Side-chain variants of a minibinder against a Parabacteroides thioredoxin-like protein

The target is a thioredoxin-like fold domain-containing protein from Parabacteroides.

Target sequence: MEDSTRCTVIIFSASWCQPCHKQLPVQKEIYQKLKDKVDFVTISIDEKKTIKQWQEFVKKEELPWRSLLAYQDIAGVRGKYYVPHIPHILLVYPDGNFEPFNLWEENEINKLYALTGN

Starting minibinder: MSKEARRAIERALKDDSLSELEEYVKNSKSVKSMLKQFFEDLASGNIVDSRVPPENYGKPGTKSSTKAILRLFAILFA

Computed backbone of the complex, before any changes:
Amino acid sequence: MEDSTRCTVIIFSASWCQPCHKQLPVQKEIYQKLKDKVDFVTISIDEKKTIKQWQEFVKKEELPWRSLLAYQDIAGVRGKYYVPHIPHILLVYPDGNFEPFNLWEENEINKLYALTGN
Amino acid sequence: MSKEARRAIERALKDDSLSELEEYVKNSKSVKSMLKQFFEDLASGNIVDSRVPPENYGKPGTKSSTKAILRLFAILFA
Repeated sequence: MEDSTRCTVIIFSASWCQPCHKQLPVQKEIYQKLKDKVDFVTISIDEKKTIKQWQEFVKKEELPWRSLLAYQDIAGVRGKYYVPHIPHILLVYPDGNFEPFNLWEENEINKLYALTGN
Repeated sequence: MSKEARRAIERALKDDSLSELEEYVKNSKSVKSMLKQFFEDLASGNIVDSRVPPENYGKPGTKSSTKAILRLFAILFA
């Protein structure tokens, strides 16, 4: 009934971020379990020097969710979305409120399952 | 709500125009502030979809950027 019950997981990353890449298997696993109820999107903070590397990573990795790039004003994007470091993950609730979120902690994953009725 | 959003997205894809979706987002009680911010960043080119050709990065209103924005909204608001 209410399509507004879907949450969005926003993943802030970069092509040069090794800790971000180490989280990908867990992110994919959780996505496969929840993809019918939760949306994922990645936002890269790659600057001009590494945009080509980011493009190649997106092609090679073939993530099952959209990959985006903070482009003209990366600092502004990081400020508006409160991204002090990467990897950084935001859970955006259907009402538009958001909070930081850790996909590598079981209690955080269980919270996401509870929100989706799992 | 999702029927109205879906119709606005479908119309925008047909017309290659964001104007109806922008009006929907502006007037919708169900579209919240974070999602409005996200839409604005996509529309202005502050955030770019990887499927947009690089020559169109940061260029709002191109057909490729408009199409990428509309398809992303279809995913997020479906």

All structures and binding effects described here are computed predictions, and experiments might show something different.

The first candidate carries D41I, and its predicted binding is greatly reduced relative to the starting design. Asp41, in the binder's third helix, forms a salt bridge with target Lys80 and a hydrogen bond with target Tyr81. Isoleucine can supply neither, and the mutant cannot be placed on the target with confidence. The starting design remains the current lead.

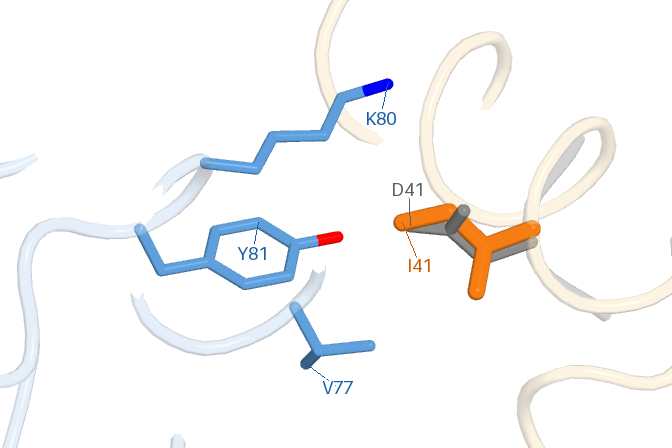
D41I beside target Val77, Lys80 and Tyr81, with the old side chain in gray, the new one in orange and target residues in blue. The close-ups each come from a single predicted structure, whose polar contacts are dashed; the description keeps to bonds found in a majority of the models.

With D49F+S50M, the modelled interface deteriorates sharply, and the pair is dropped. In the binder's strand, Phe49 still lies against target Leu68 but forfeits the aspartate's salt bridge to target Arg66. In the adjoining loop, Met50 reaches further along the target helix, to Gln55 and Val58, but lacks the serine's hydrogen bonds to the backbone of target Ser67. Added bulk seems a poor exchange for these polar links, though the effects of the two mutations cannot be separated.

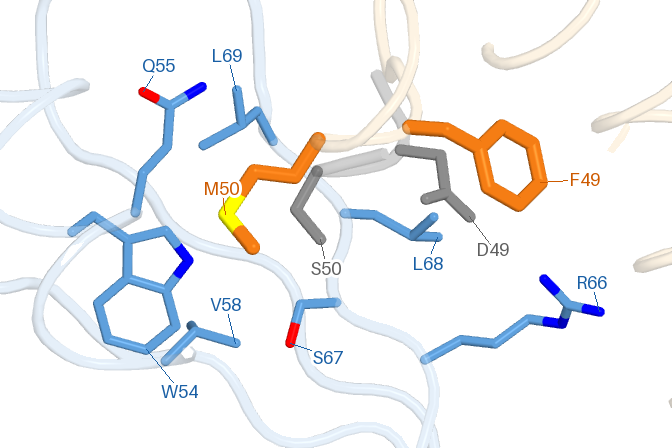
D49F+S50M with target Trp54, Gln55, Val58, Arg66, Ser67 and Leu68.

Y57F leaves predicted binding essentially unchanged. Either ring in this binder loop rests against target Trp54, Leu69 and Tyr71. Removing the hydroxyl costs a hydrogen bond to target Gln55, while elsewhere binder Lys32 gains a backbone hydrogen bond with target Asp95. The hydroxyl appears dispensable, but the current lead keeps tyrosine.

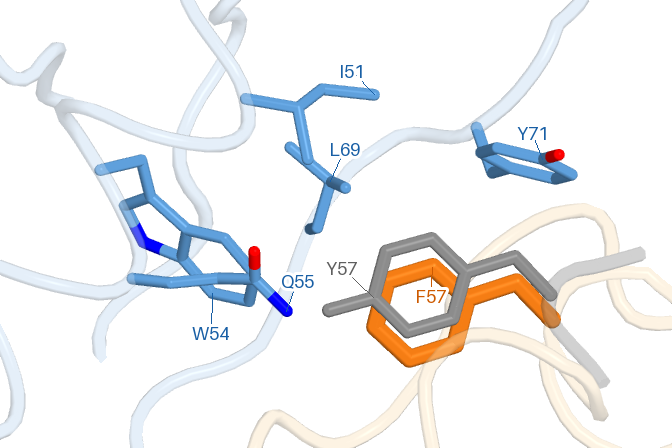
Y57F among target Trp54, Gln55, Leu69 and Tyr71.

R71E, in the binder's fourth helix, is computed to be favorable. The original arginine only grazes target Arg66, whose charge it shares, whereas glutamate forms a salt bridge with it. Turning a likely repulsion into an attraction plausibly explains the gain, and binder Gln37 and Asp41 also add contacts with target Tyr81. This candidate becomes the current lead.

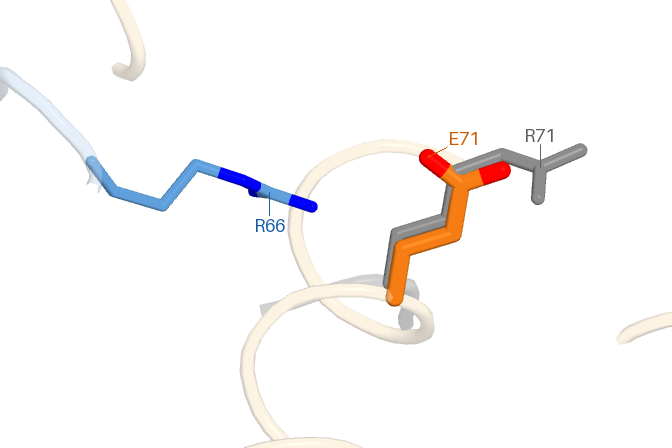
R71E and target Arg66.

Adding I47L to that lead makes little difference to predicted affinity, and the mutation is not kept. From the binder's strand, Ile47 touches target Leu68, Val77 and Tyr81. Leucine retains Val77 but otherwise shifts to target Ile43 and Ala70, suggesting that this hydrophobic patch accommodates either shape.

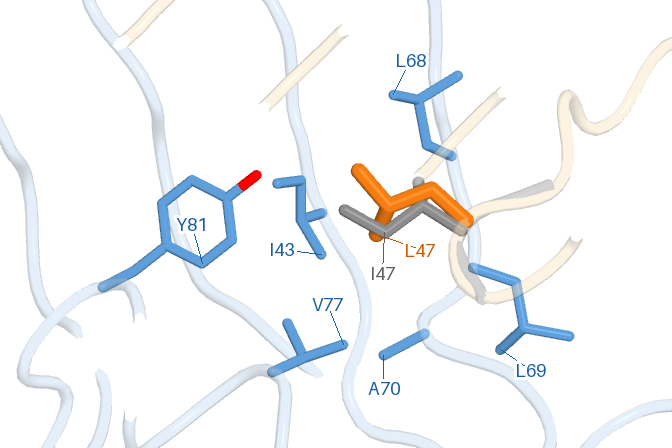
I47L with target Ile43, Leu68, Ala70, Val77 and Tyr81.

For Q37L, predicted binding is about the same as for the current lead, which stays in place. Gln37, in the binder's third helix, leans against target Lys80 and Tyr81 and makes a backbone hydrogen bond to the latter. Leucine preserves only the Lys80 contact, so the glutamine amide seems to contribute little.

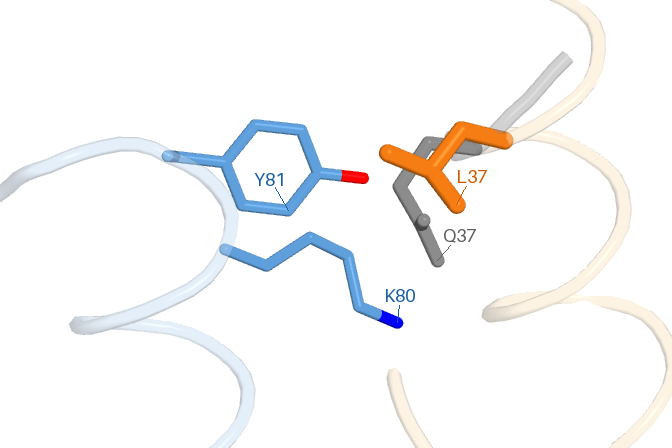
Q37L beside target Lys80 and Tyr81.

The modelled interface improves with K32P, which joins R71E in the current lead. Lysine in this binder loop contacts target Asp95 and Gly96, and of these proline keeps only Gly96. The contacts do not explain the gain. Proline restricts backbone motion, so it may hold the loop in a suitable shape.

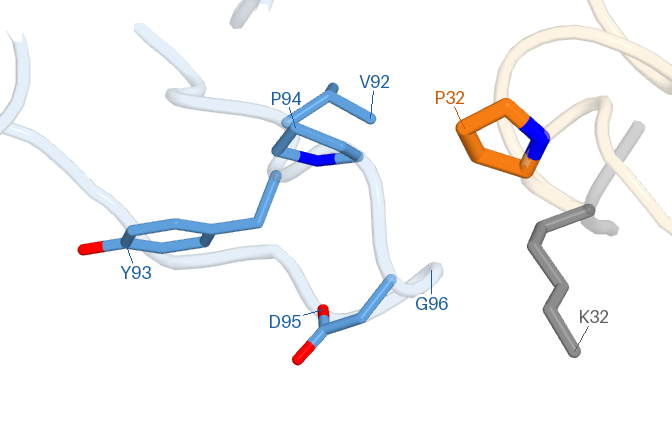
K32P near the target segment from Val92 to Gly96.

D41T gives lower predicted affinity and is set aside. Threonine hydrogen-bonds to target Lys80, but the aspartate's salt bridge is gone, along with its hydrogen bond and packing with target Tyr81. Taken with D41I, this suggests that a neutral polar group only partly replaces the carboxylate, while a hydrocarbon serves less well still.

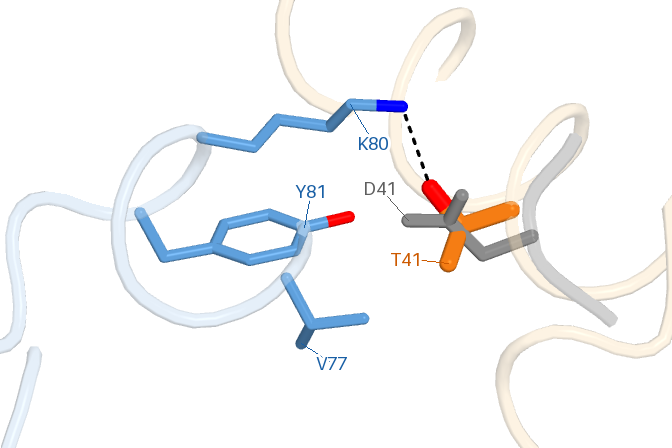
D41T with target Val77, Lys80 and Tyr81.

S30P is computed to be unfavorable, so serine stays. Binder Ser30 sits in a loop and merely brushes target Glu2 and Pro94, while proline makes no lasting contact. So small a loss hardly accounts for the result. The backbone restriction that may help at position 32 could be a strain here.

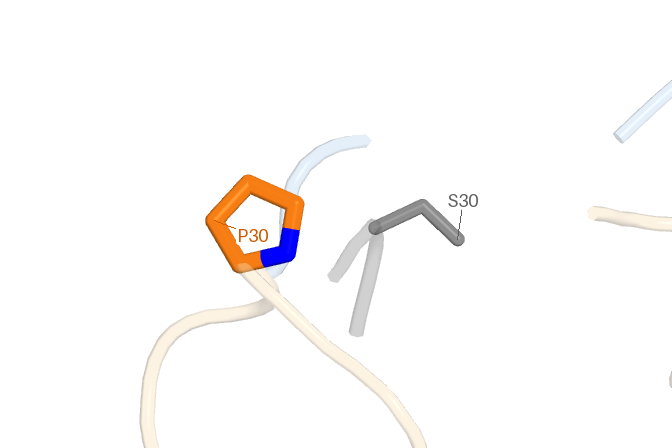
S30P, with the old binder superimposed on the new pose and no target residue near enough to draw.

Predicted binding is strongly reduced by D49K, and the candidate is discarded. Lysine maintains contact with target Leu68 but puts a positive charge beside target Arg66, where aspartate makes a salt bridge. Binder Arg51 also loses contact with Arg66. Both replacements tried at position 49 keep the packing and lose the bridge, which points to the negative charge as the important feature.

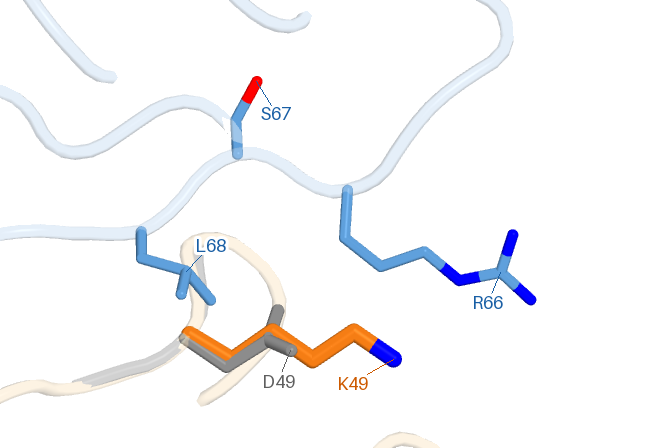
D49K alongside target Arg66, Ser67 and Leu68.

The combination N46L+V48N is computed to be roughly neutral and is not adopted. The backbone hydrogen bonds survive, from binder loop position 46 to target Tyr71 and from strand position 48 to target Leu69. Leu46 adds contacts with target Asp73 and Val77, while Asn48 gives up the valine's packing against target Leu69 and Tyr71. The changes may cancel, or backbone pairing may matter more here than the side chains.

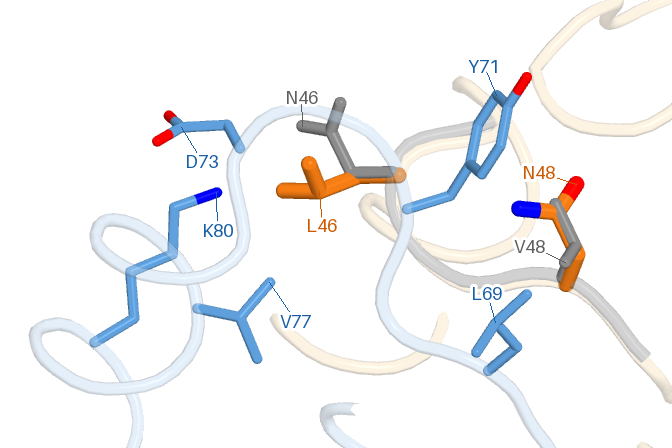
N46L+V48N with target Leu69, Tyr71, Asp73 and Val77.

Predicted affinity is higher with F38L+F77L, and both mutations enter the current lead. In the binder's third helix, Leu38 retains a backbone hydrogen bond to target Tyr81 but loses the phenyl ring's contacts with target Ile43 and Leu68. Binder Leu42 now meets Leu68, and binder Asn46 and Gly58 gain hydrogen bonds to target Asp73 and Gln72, respectively. In the fourth helix, Phe77 scarcely reaches target Glu2, and Leu77 has no persistent partner. A smaller residue at 38 may let the binder settle differently, but neither mutation can be credited alone.

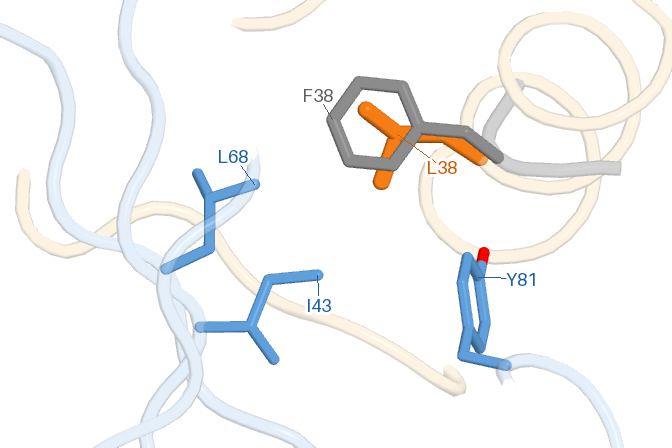
F38L with target Ile43, Leu68 and Tyr81.

G45S causes the modelled interface to deteriorate markedly, and glycine is retained. Gly45, in the loop before the binder's strand, lightly touches target Tyr71 and Gln72, and serine only skims Tyr71. Among other losses, neighboring binder Asn46 no longer hydrogen-bonds to the backbone of target Asp73. The direct contacts explain little, but glycine may permit a turn that is difficult for residues with side chains.

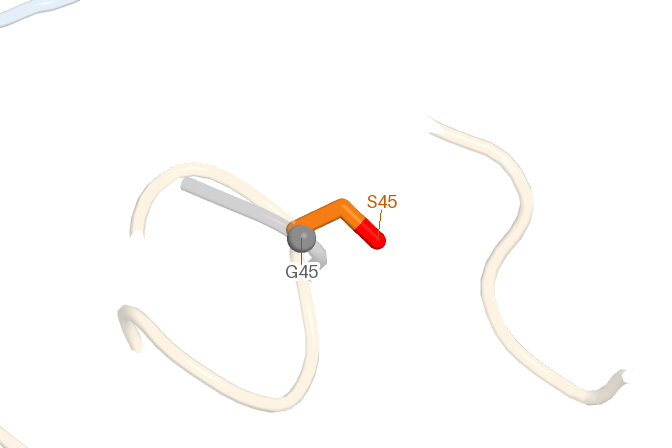
G45S, with no target residue close enough to be shown.

With L76S, predicted binding is reduced, and the current lead stands. Leu76, in the binder's fourth helix, lies against target Asp39, whereas serine makes only glancing contact with target Ser4. The short polar side chain probably cannot cover the same surface.

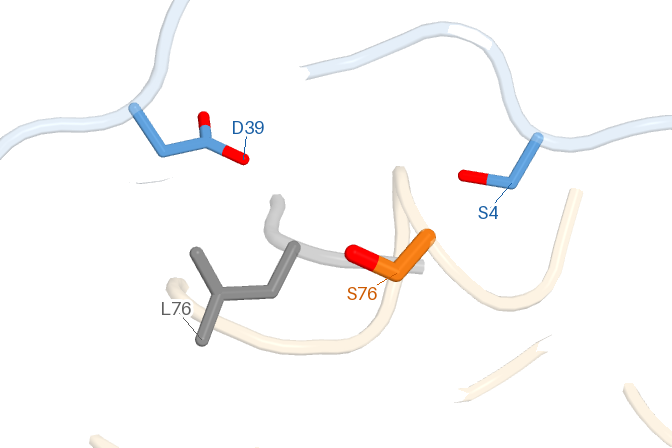
L76S with target Ser4 and Asp39, the old binder overlaid on the new pose.

L38E is computed to be highly unfavorable and is not carried forward. Where leucine makes a backbone hydrogen bond to target Tyr81, glutamate contacts target Leu68 and forms a salt bridge with target Arg66. Meanwhile, binder Pro32 loses target Val92 and Gly96, and binder Met34 moves from target Phe98 to Thr8 and Ile10. The cost of placing a charge in hydrophobic surroundings, together with this rearrangement, probably outweighs the new bridge.

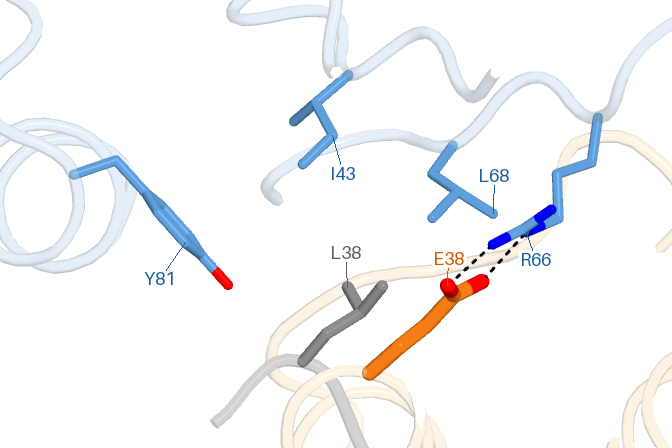
L38E among target Ile43, Arg66, Leu68 and Tyr81.

Q37V+L76A lowers predicted affinity, leaving the current lead as it is. Binder Val37 still touches target Lys80 and Tyr81 but lacks the backbone hydrogen bond to Tyr81, and binder Ala76 hardly reaches target Asp39. Since Q37L is tolerated and L76S is not, shortening residue 76 is the likelier cause, although a cost from valine in the helix cannot be excluded.

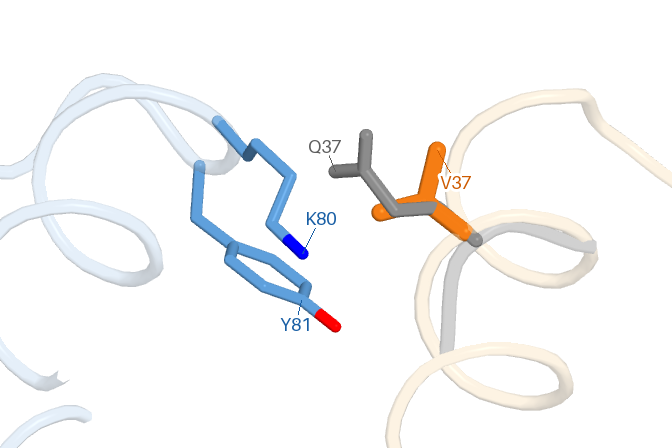
Q37V beside target Lys80 and Tyr81.

The best design overall carries K32P+F38L+R71E+F77L. Its predicted binding is much improved over the start, and its interface is modelled with confidence.

Final sequence: MSKEARRAIERALKDDSLSELEEYVKNSKSVPSMLKQLFEDLASGNIVDSRVPPENYGKPGTKSSTKAILELFAILLA

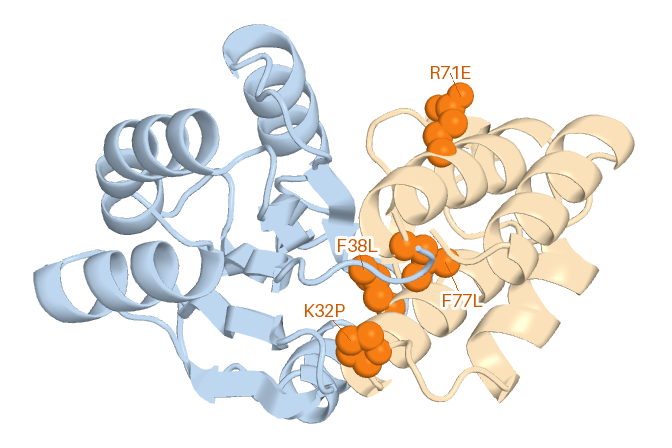
The whole final complex, with the target in pale blue, the binder in pale orange and side chains that differ from the start as orange spheres.

The predictions favor a binder that meets this target's basic residues with well-placed carboxylates: Asp41 for target Lys80 and Tyr81, and Asp49 and Glu71 for target Arg66. Binder residues 46, 48 and 50 pair through their backbones with target Tyr71, Leu69 and Ser67. Around these links, the favored design places Met34 against target Tyr81 and Phe98, an aliphatic residue at 47 against target Val77, an aromatic ring at 57 against target Trp54, and Leu76 against target Asp39. It also has proline at 32, glycine at 45, and leucines at 38 and 77, supported only as a pair.

Binder positions 37, 47 and 57 each tolerate the single substitution tried there. The predictions argue against removing the acids at 41 or 49, putting a charge at 38, adding a side chain at 45, introducing proline at 30 or shortening the side chain at 76.